User: The target is the CRISPR-associated endoribonuclease Cas2 from Desulfobacterales.

Target sequence: MPRKNTYIISYDISKDRQRARAANTIKDYGIRVQKSVFECRVRPNAFLELMAKLEKIIDPKTDSVLGYLVCEACFKRKQAIGQNTVLEEEDFFVI

Starting binder: MSELERQRRRVRRFVDALAEYLIRLAREGGVDLSRVELYIVSLPEGVTAEEVAEELRAPFRRA

Folding the sequences together gives this model.
């Protein structure tokens, strides 16, 4: 059975139209838990699909979109947030 | 203020709100935030991934 992870997605999108489109897109993958914060329990491939869709919606000059993996199986190991580097060359995920 | 300063202030506020949510998740959900992977889809010009990562880590160091 494919394993699902819990991802937290948070965004700060300036234009109302784009912000609504982003929220509606994310609703296909998870639930809103706060203003501009969603919890998505999905397989890694679905998360990648969501990130690709969001990249097409946002304005890269003004908007922020962050994803955050909550790895229950790995919760005992330490890992600094910035240490994985943004890995900016792939389609936007570890960028 | 300059556009860069405006963007940096917006991002800082945005990141601080995310950090507060993550701290609550750790306390209420039993999630260990020391094992975390951050994915950045987009940041405004003038804001680096290193700045965001450091802002996210600062509240956790005080816990």
């Amino acid at each position: 059975m494919p394993r699902k992870n819990t991802y937290i997605i948070s965004y700060d999108i300036s234009k109302d139209r784009q912000r609504a489109r982003a929220a509606n897109t994310i609703k296909d993958y998870g639930i809103r838990v706060q203003k501009s914060v969603f919890e998505c329990r999905v397989r890694p491939n679905a998360f990648l699909e969501l990130m690709a869709k969001l990249e097409k919606i946002i304005d890269p000059k003004t908007d922020s979109v962050l994803g955050y993996l909550v790895c229950e199986a790995c919760f005992k190991r330490k890992q600094a947030i910035g240490q994985n580097t943004v890995l900016e060359e792939e389609d936007f995920f570890v960028i | 203020m300059s556009e860069l300063e405006r963007q940096r202030r917006r991002v800082r506020r945005f990141v601080d709100a995310l950090a507060e949510y993550l701290i609550r998740l750790a306390r209420e959900g039993g999630v260990d935030l020391s094992r975390v992977e951050l994915y950045i889809v987009s940041l405004p010009e003038g804001v680096t991934a290193e700045e965001v990562a450091e802002e996210l880590r600062a509240p956790f160091r005080r816990a």

Advisor: The structures and outcomes here are model predictions, so experiments might show different effects on binding.

User: Is the interaction likely to be reinforced by changing the binder's Y to E at position 21?

Advisor: No, likely undermined. Y21, in the binder's first helix, rests against target I8, V33, Q34 and V37. The variant has no reliable pose, but glutamate may cover this largely nonpolar patch poorly here. The starting design remains the baseline.

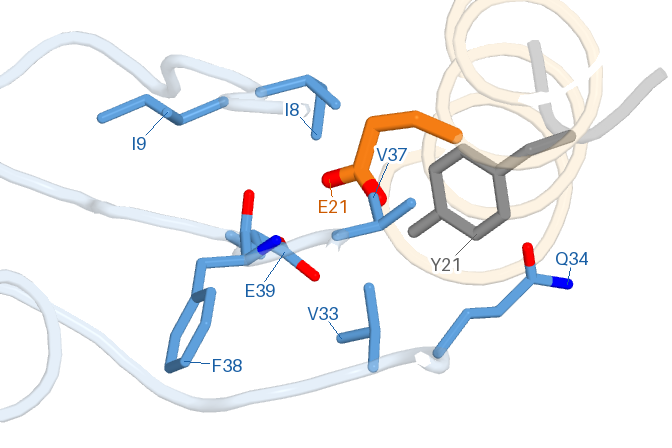
Y to E at position 21 near target I8, V33, Q34 and V37, with the old side chain gray, the new orange and target residues blue. The close-ups each come from a single predicted structure, whose polar contacts are dashed; a bond that most other predictions lack is treated as absent in the text.

User: Quick check on F to M at position 14: predicted gain, loss or wash?

Advisor: A wash. Both side chains reach from the first helix to target S10, Y11, D12, S64 and L66, though binder Y21 loses target V37. The baseline keeps F14.

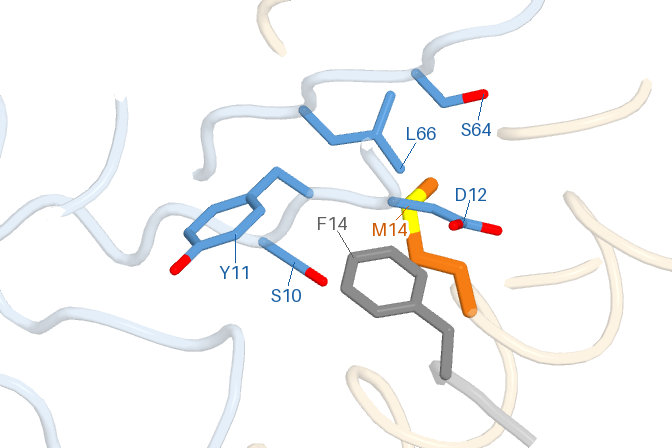
F to M at position 14, with target S10, Y11, D12, S64 and L66.

User: Is Y to L at position 39 expected to increase affinity?

Advisor: Yes, an increase is expected. This binder strand residue keeps its backbone hydrogen bond to target G67 and its contact with F47, while adding Y7, Y68 and L69. The smaller leucine may let the strand settle better: the pose shifts, and binder R35 and E45 gain backbone bonds to target C71 and P60. L39 joins the baseline.

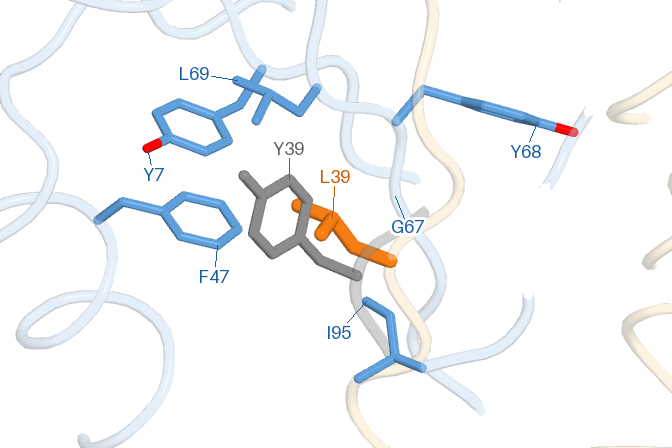
Y to L at position 39, with target Y7, F47, G67, Y68 and L69.

User: With L39 in place, does Y to E at position 21 predict a stronger or weaker binder?

Advisor: A much weaker one. Tyrosine now leans on target Q34 and V37, and glutamate again leaves the pose uncertain. The ring's packing apparently still matters, so Y21 stays.

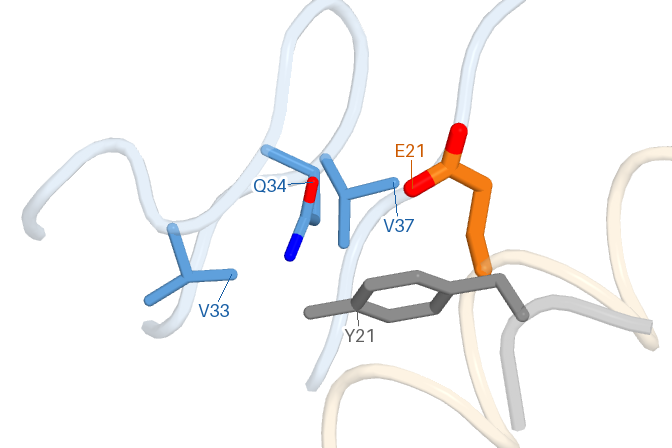
Y to E at position 21, with target V33, Q34 and V37.

User: Is R to N at position 10 likely to reinforce the interaction?

Advisor: No, likely undermined severely. R10, in the first helix, forms a salt bridge with target D12 and a hydrogen bond to S14. Short, neutral asparagine cannot supply that charge pairing, which may explain why no dependable pose emerges. R10 stays.

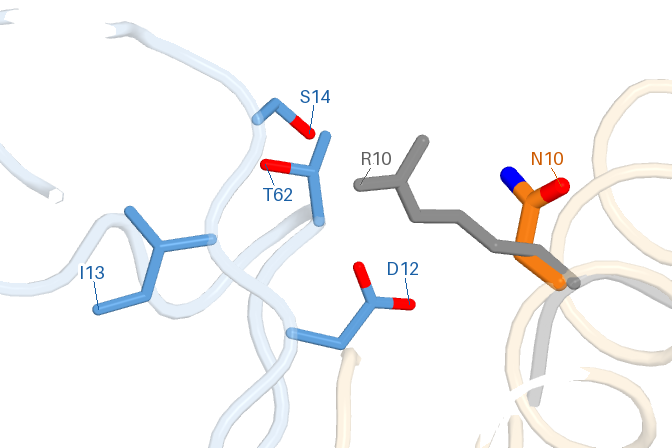
R to N at position 10, with target D12 and S14.

User: How about S to Y at position 34 for this round: gain, loss or wash?

Advisor: A predicted loss. S34 sits in a binder loop without lasting target contact, and the variant's placement is uncertain, so contacts do not explain the result. The baseline keeps serine.

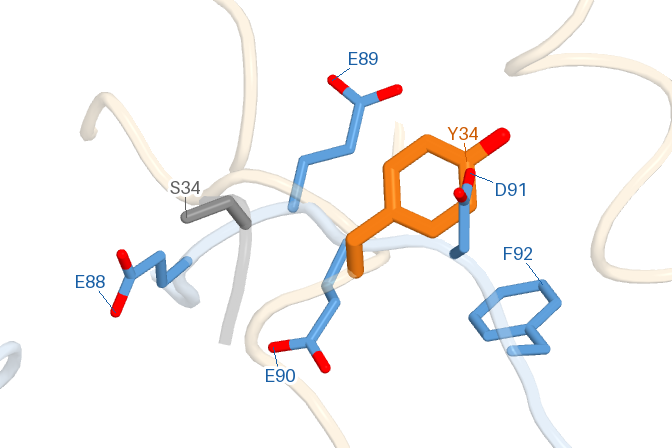
S to Y at position 34, with target residues E88 to F92.

User: Should E to I at position 37 increase affinity?

Advisor: No, a decrease is expected. E37, on the binder's strand, lies against target L69 and pairs with its backbone. Isoleucine generally suits strands, yet gives no trustworthy pose, leaving the cause unclear. E37 stays.

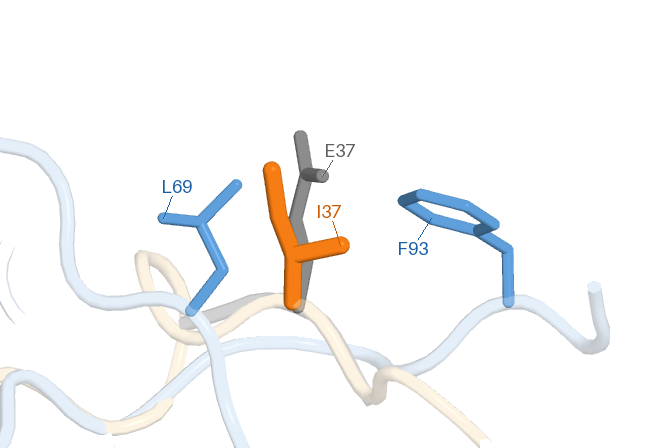
E to I at position 37, with target L69 and F93.

User: On the L39 baseline, which describes F to M at position 14: stronger or weaker?

Advisor: A much stronger binder, by prediction. Methionine touches the same target residues as phenylalanine, but the pose shifts and binder L18 gains target I8, I9 and G67. Binder Y21 leaves target Q34 and V37. A flexible side chain may let the helix reseat, something that apparently pays off only with L39 present. M14 is carried forward.

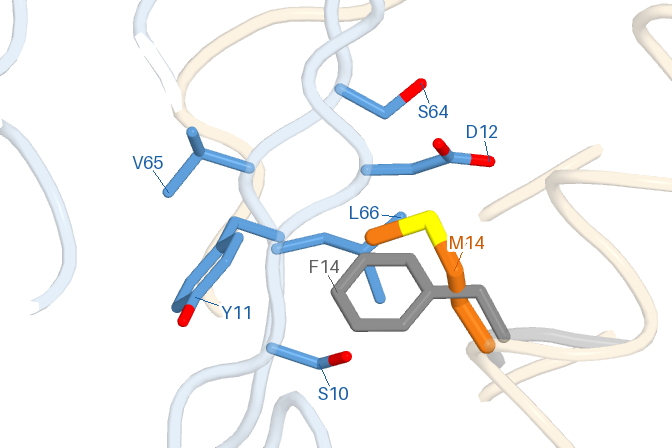
F to M at position 14, with target S10, Y11, D12, S64 and L66.

User: Is the interaction likely to be reinforced by V to A at position 41?

Advisor: No, likely greatly undermined. V41, on the binder's strand, nestles against target M51 and V65 and bonds to the V65 backbone. The variant cannot be placed reliably; alanine probably leaves that hydrophobic space underfilled. V41 stays.

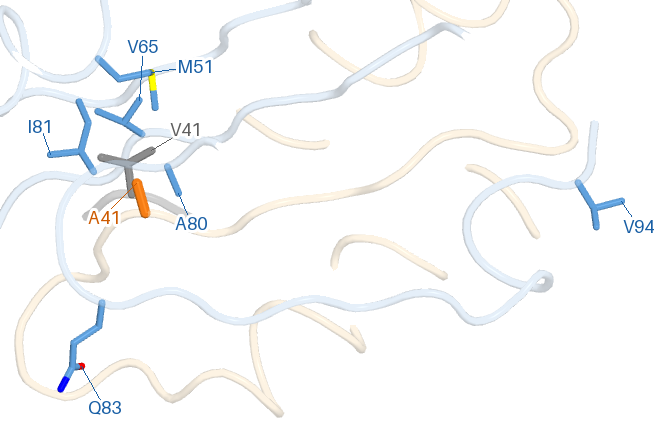
V to A at position 41, with target M51 and V65.

User: Quick check on E to R at position 45: gain, loss or wash?

Advisor: A predicted wash. This binder loop residue keeps its backbone bond to target K61 but stops packing against it, and binder L38 and R57 lose target D91. A backbone bond may explain the tolerance of reversed charge. The baseline keeps E45.

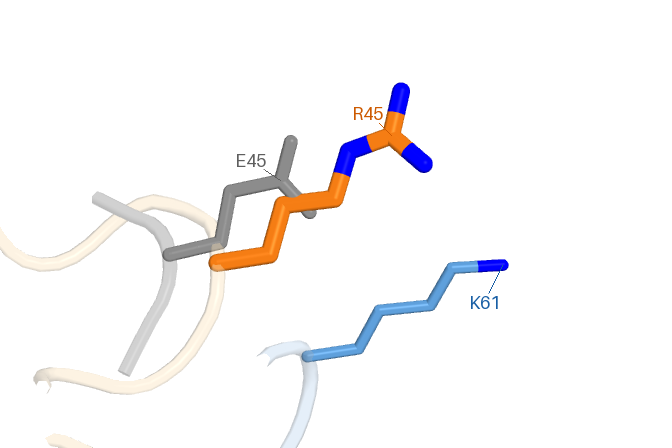
E to R at position 45, with target K61.

User: Is P to D at position 44 expected to raise affinity?

Advisor: No, a large decrease is expected. P44, in the same loop, rests on target T62, while the aspartate variant has no settled pose. Losing proline's rigidity, or adding negative charge near target D63, could be responsible. P44 stays.

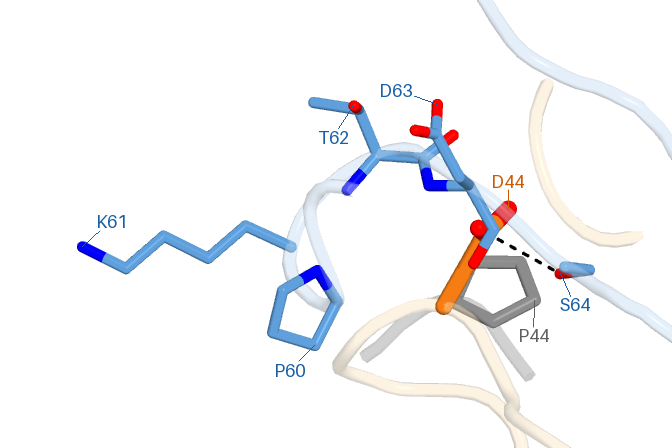
P to D at position 44, with target K61, T62 and D63.

User: Does M to W at position 14 make a stronger binder or a weaker one?

Advisor: A far weaker one is predicted. Tryptophan keeps methionine's partners and adds hydrogen bonds to target S10 and the Y11 backbone. However, the pose shifts and binder L18 loses target I8, I9 and G67. The bulky ring seems to undo the helix's reseating, outweighing its new bonds. M14 stays.

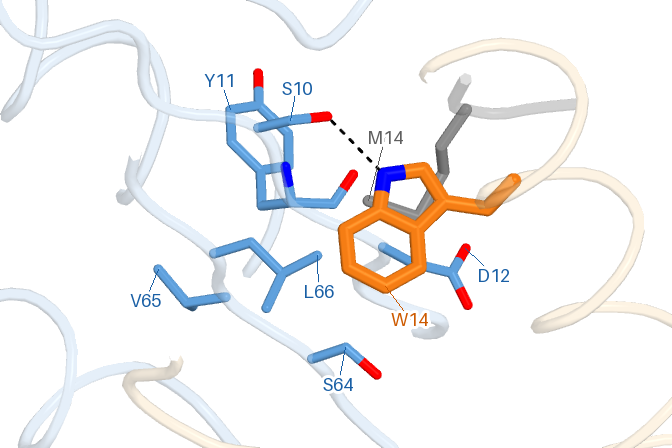
M to W at position 14, with target S10, Y11, D12, S64 and L66.

User: Is S to I at position 42 likely to reinforce the interaction?

Advisor: No, likely undermined badly. This strand residue keeps its backbone pairing with target V65 and gains packing on I58 and V65, but loses serine's hydrogen bond to the target's D63 backbone. That small polar anchor appears to be worth more than added hydrophobic surface. S42 stays.

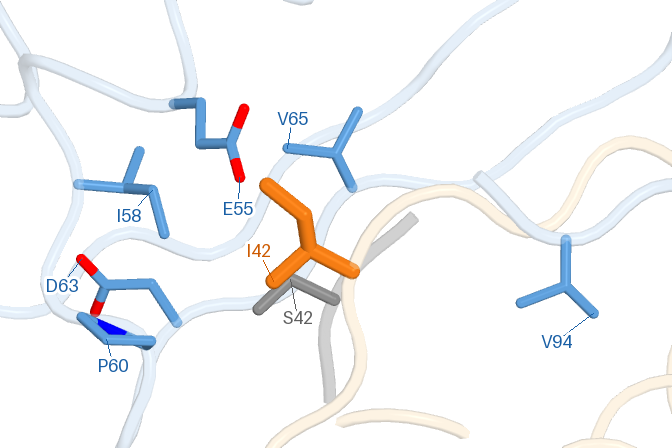
S to I at position 42, with target I58, D63 and V65.

User: Next round, L to Y at position 18: gain, loss or wash?

Advisor: A large predicted loss. L18, in the first helix, fits among target I8, I9, S10, L66, G67 and Y68. Tyrosine yields no credible pose and is probably too big for this snug site. L18 stays.

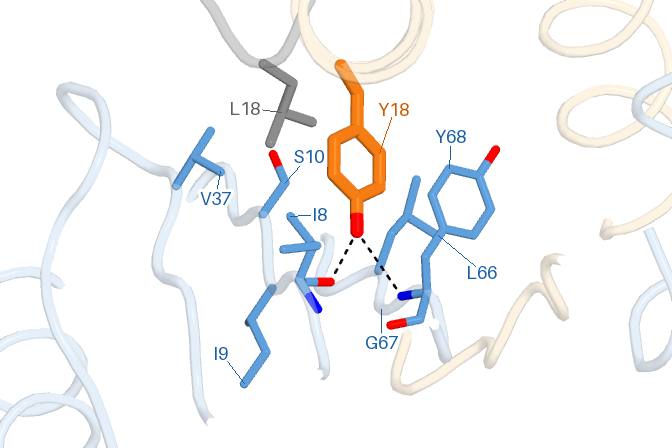
L to Y at position 18, with target I8, I9, S10, L66, G67 and Y68.

User: Is L to W at position 22 expected to increase affinity?

Advisor: No, a steep decrease is expected. L22, a helical turn further on, touches target Y68. With tryptophan the binder's placement becomes uncertain, plausibly through crowding. L22 stays.

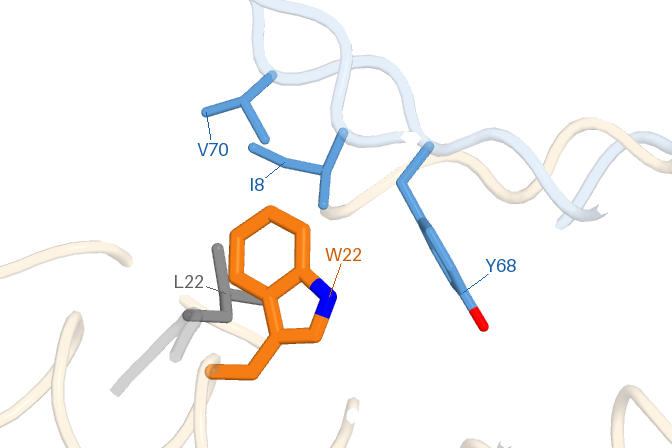
L to W at position 22, with target I8, Y68 and V70.

User: With both M14 and L39 present, is Y to E at position 21 stronger or weaker?

Advisor: Stronger, in the prediction. Here tyrosine touches target I8 and V33 and hydrogen-bonds to E39. Glutamate keeps V33 and instead packs against and hydrogen-bonds to Q34. Binder A17 also gains a backbone bond to target Q34, and binder L22 reaches target I8. With the helix reseated and L18 more engaged, the ring may have become dispensable. E21 enters the baseline.

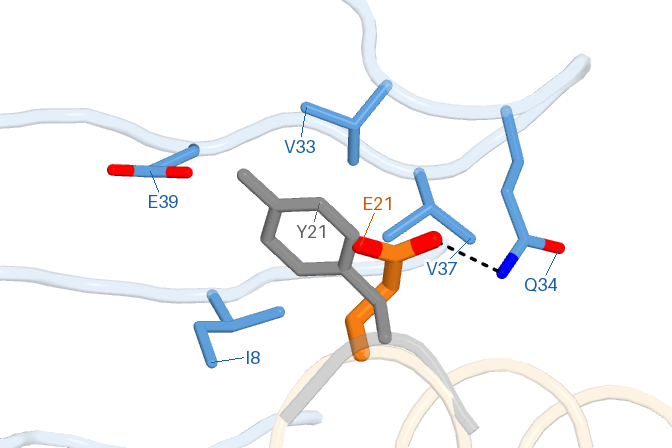
Y to E at position 21, with target I8, V33, Q34 and E39.

User: Is V to M at position 36 likely to reinforce the interaction?

Advisor: No, likely undermined sharply. Either side chain on this strand touches target Y68, but with methionine, binder R35 loses its backbone bond to target C71. Binder E21 also leaves target Q34 and approaches the like-charged E39. The longer side chain may nudge both strand and helix out of place. V36 stays.

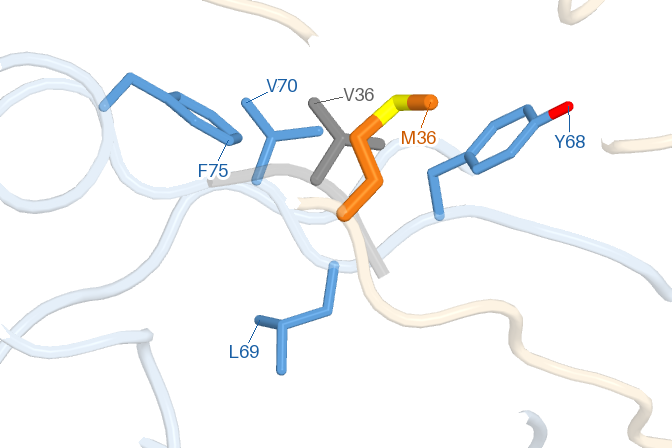
V to M at position 36, with target Y68, L69 and V70.

User: Which design comes out best, and what does this target want from a binder?

Advisor: The best design carries L39, M14 and E21, and is predicted to bind far better than the start, with a confidently modelled interface.

Final binder: MSELERQRRRVRRMVDALAEELIRLAREGGVDLSRVELLIVSLPEGVTAEEVAEELRAPFRRA

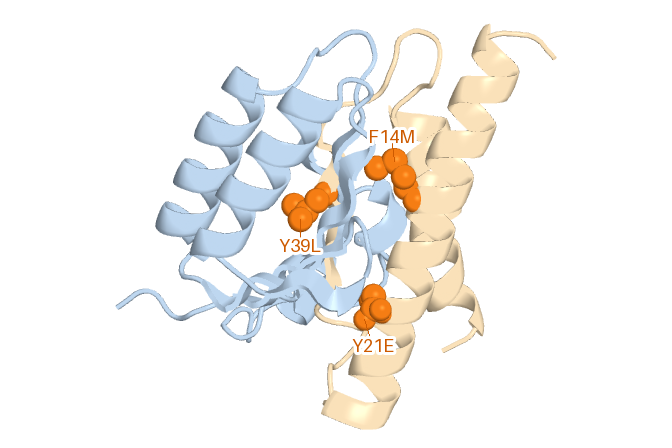
The final complex, with the target pale blue, the binder pale orange and side chains that differ from the start as orange spheres.

The predictions favor a binder strand whose backbone pairs with target V65, G67 and L69 and, on its other edge, F93 and V94. That strand does best with compact hydrophobic side chains at 36, 39 and 41, glutamate at 37 and a small hydrogen bond donor at 42, followed by proline at 44. Position 45 tolerates either charge.

On the binder's first helix, they favor arginine at 10 beside target D12, flexible methionine at 14, and leucines at 18 and 22 against target I8 and Y68. Glutamate at 21 suits target Q34, but is favored only once M14 accompanies L39.

They disfavor larger rings at 14, 18 and 22, tyrosine at 34, a longer side chain at 36, shrinking 41, and trading the hydrogen bond at 42 for hydrophobic bulk.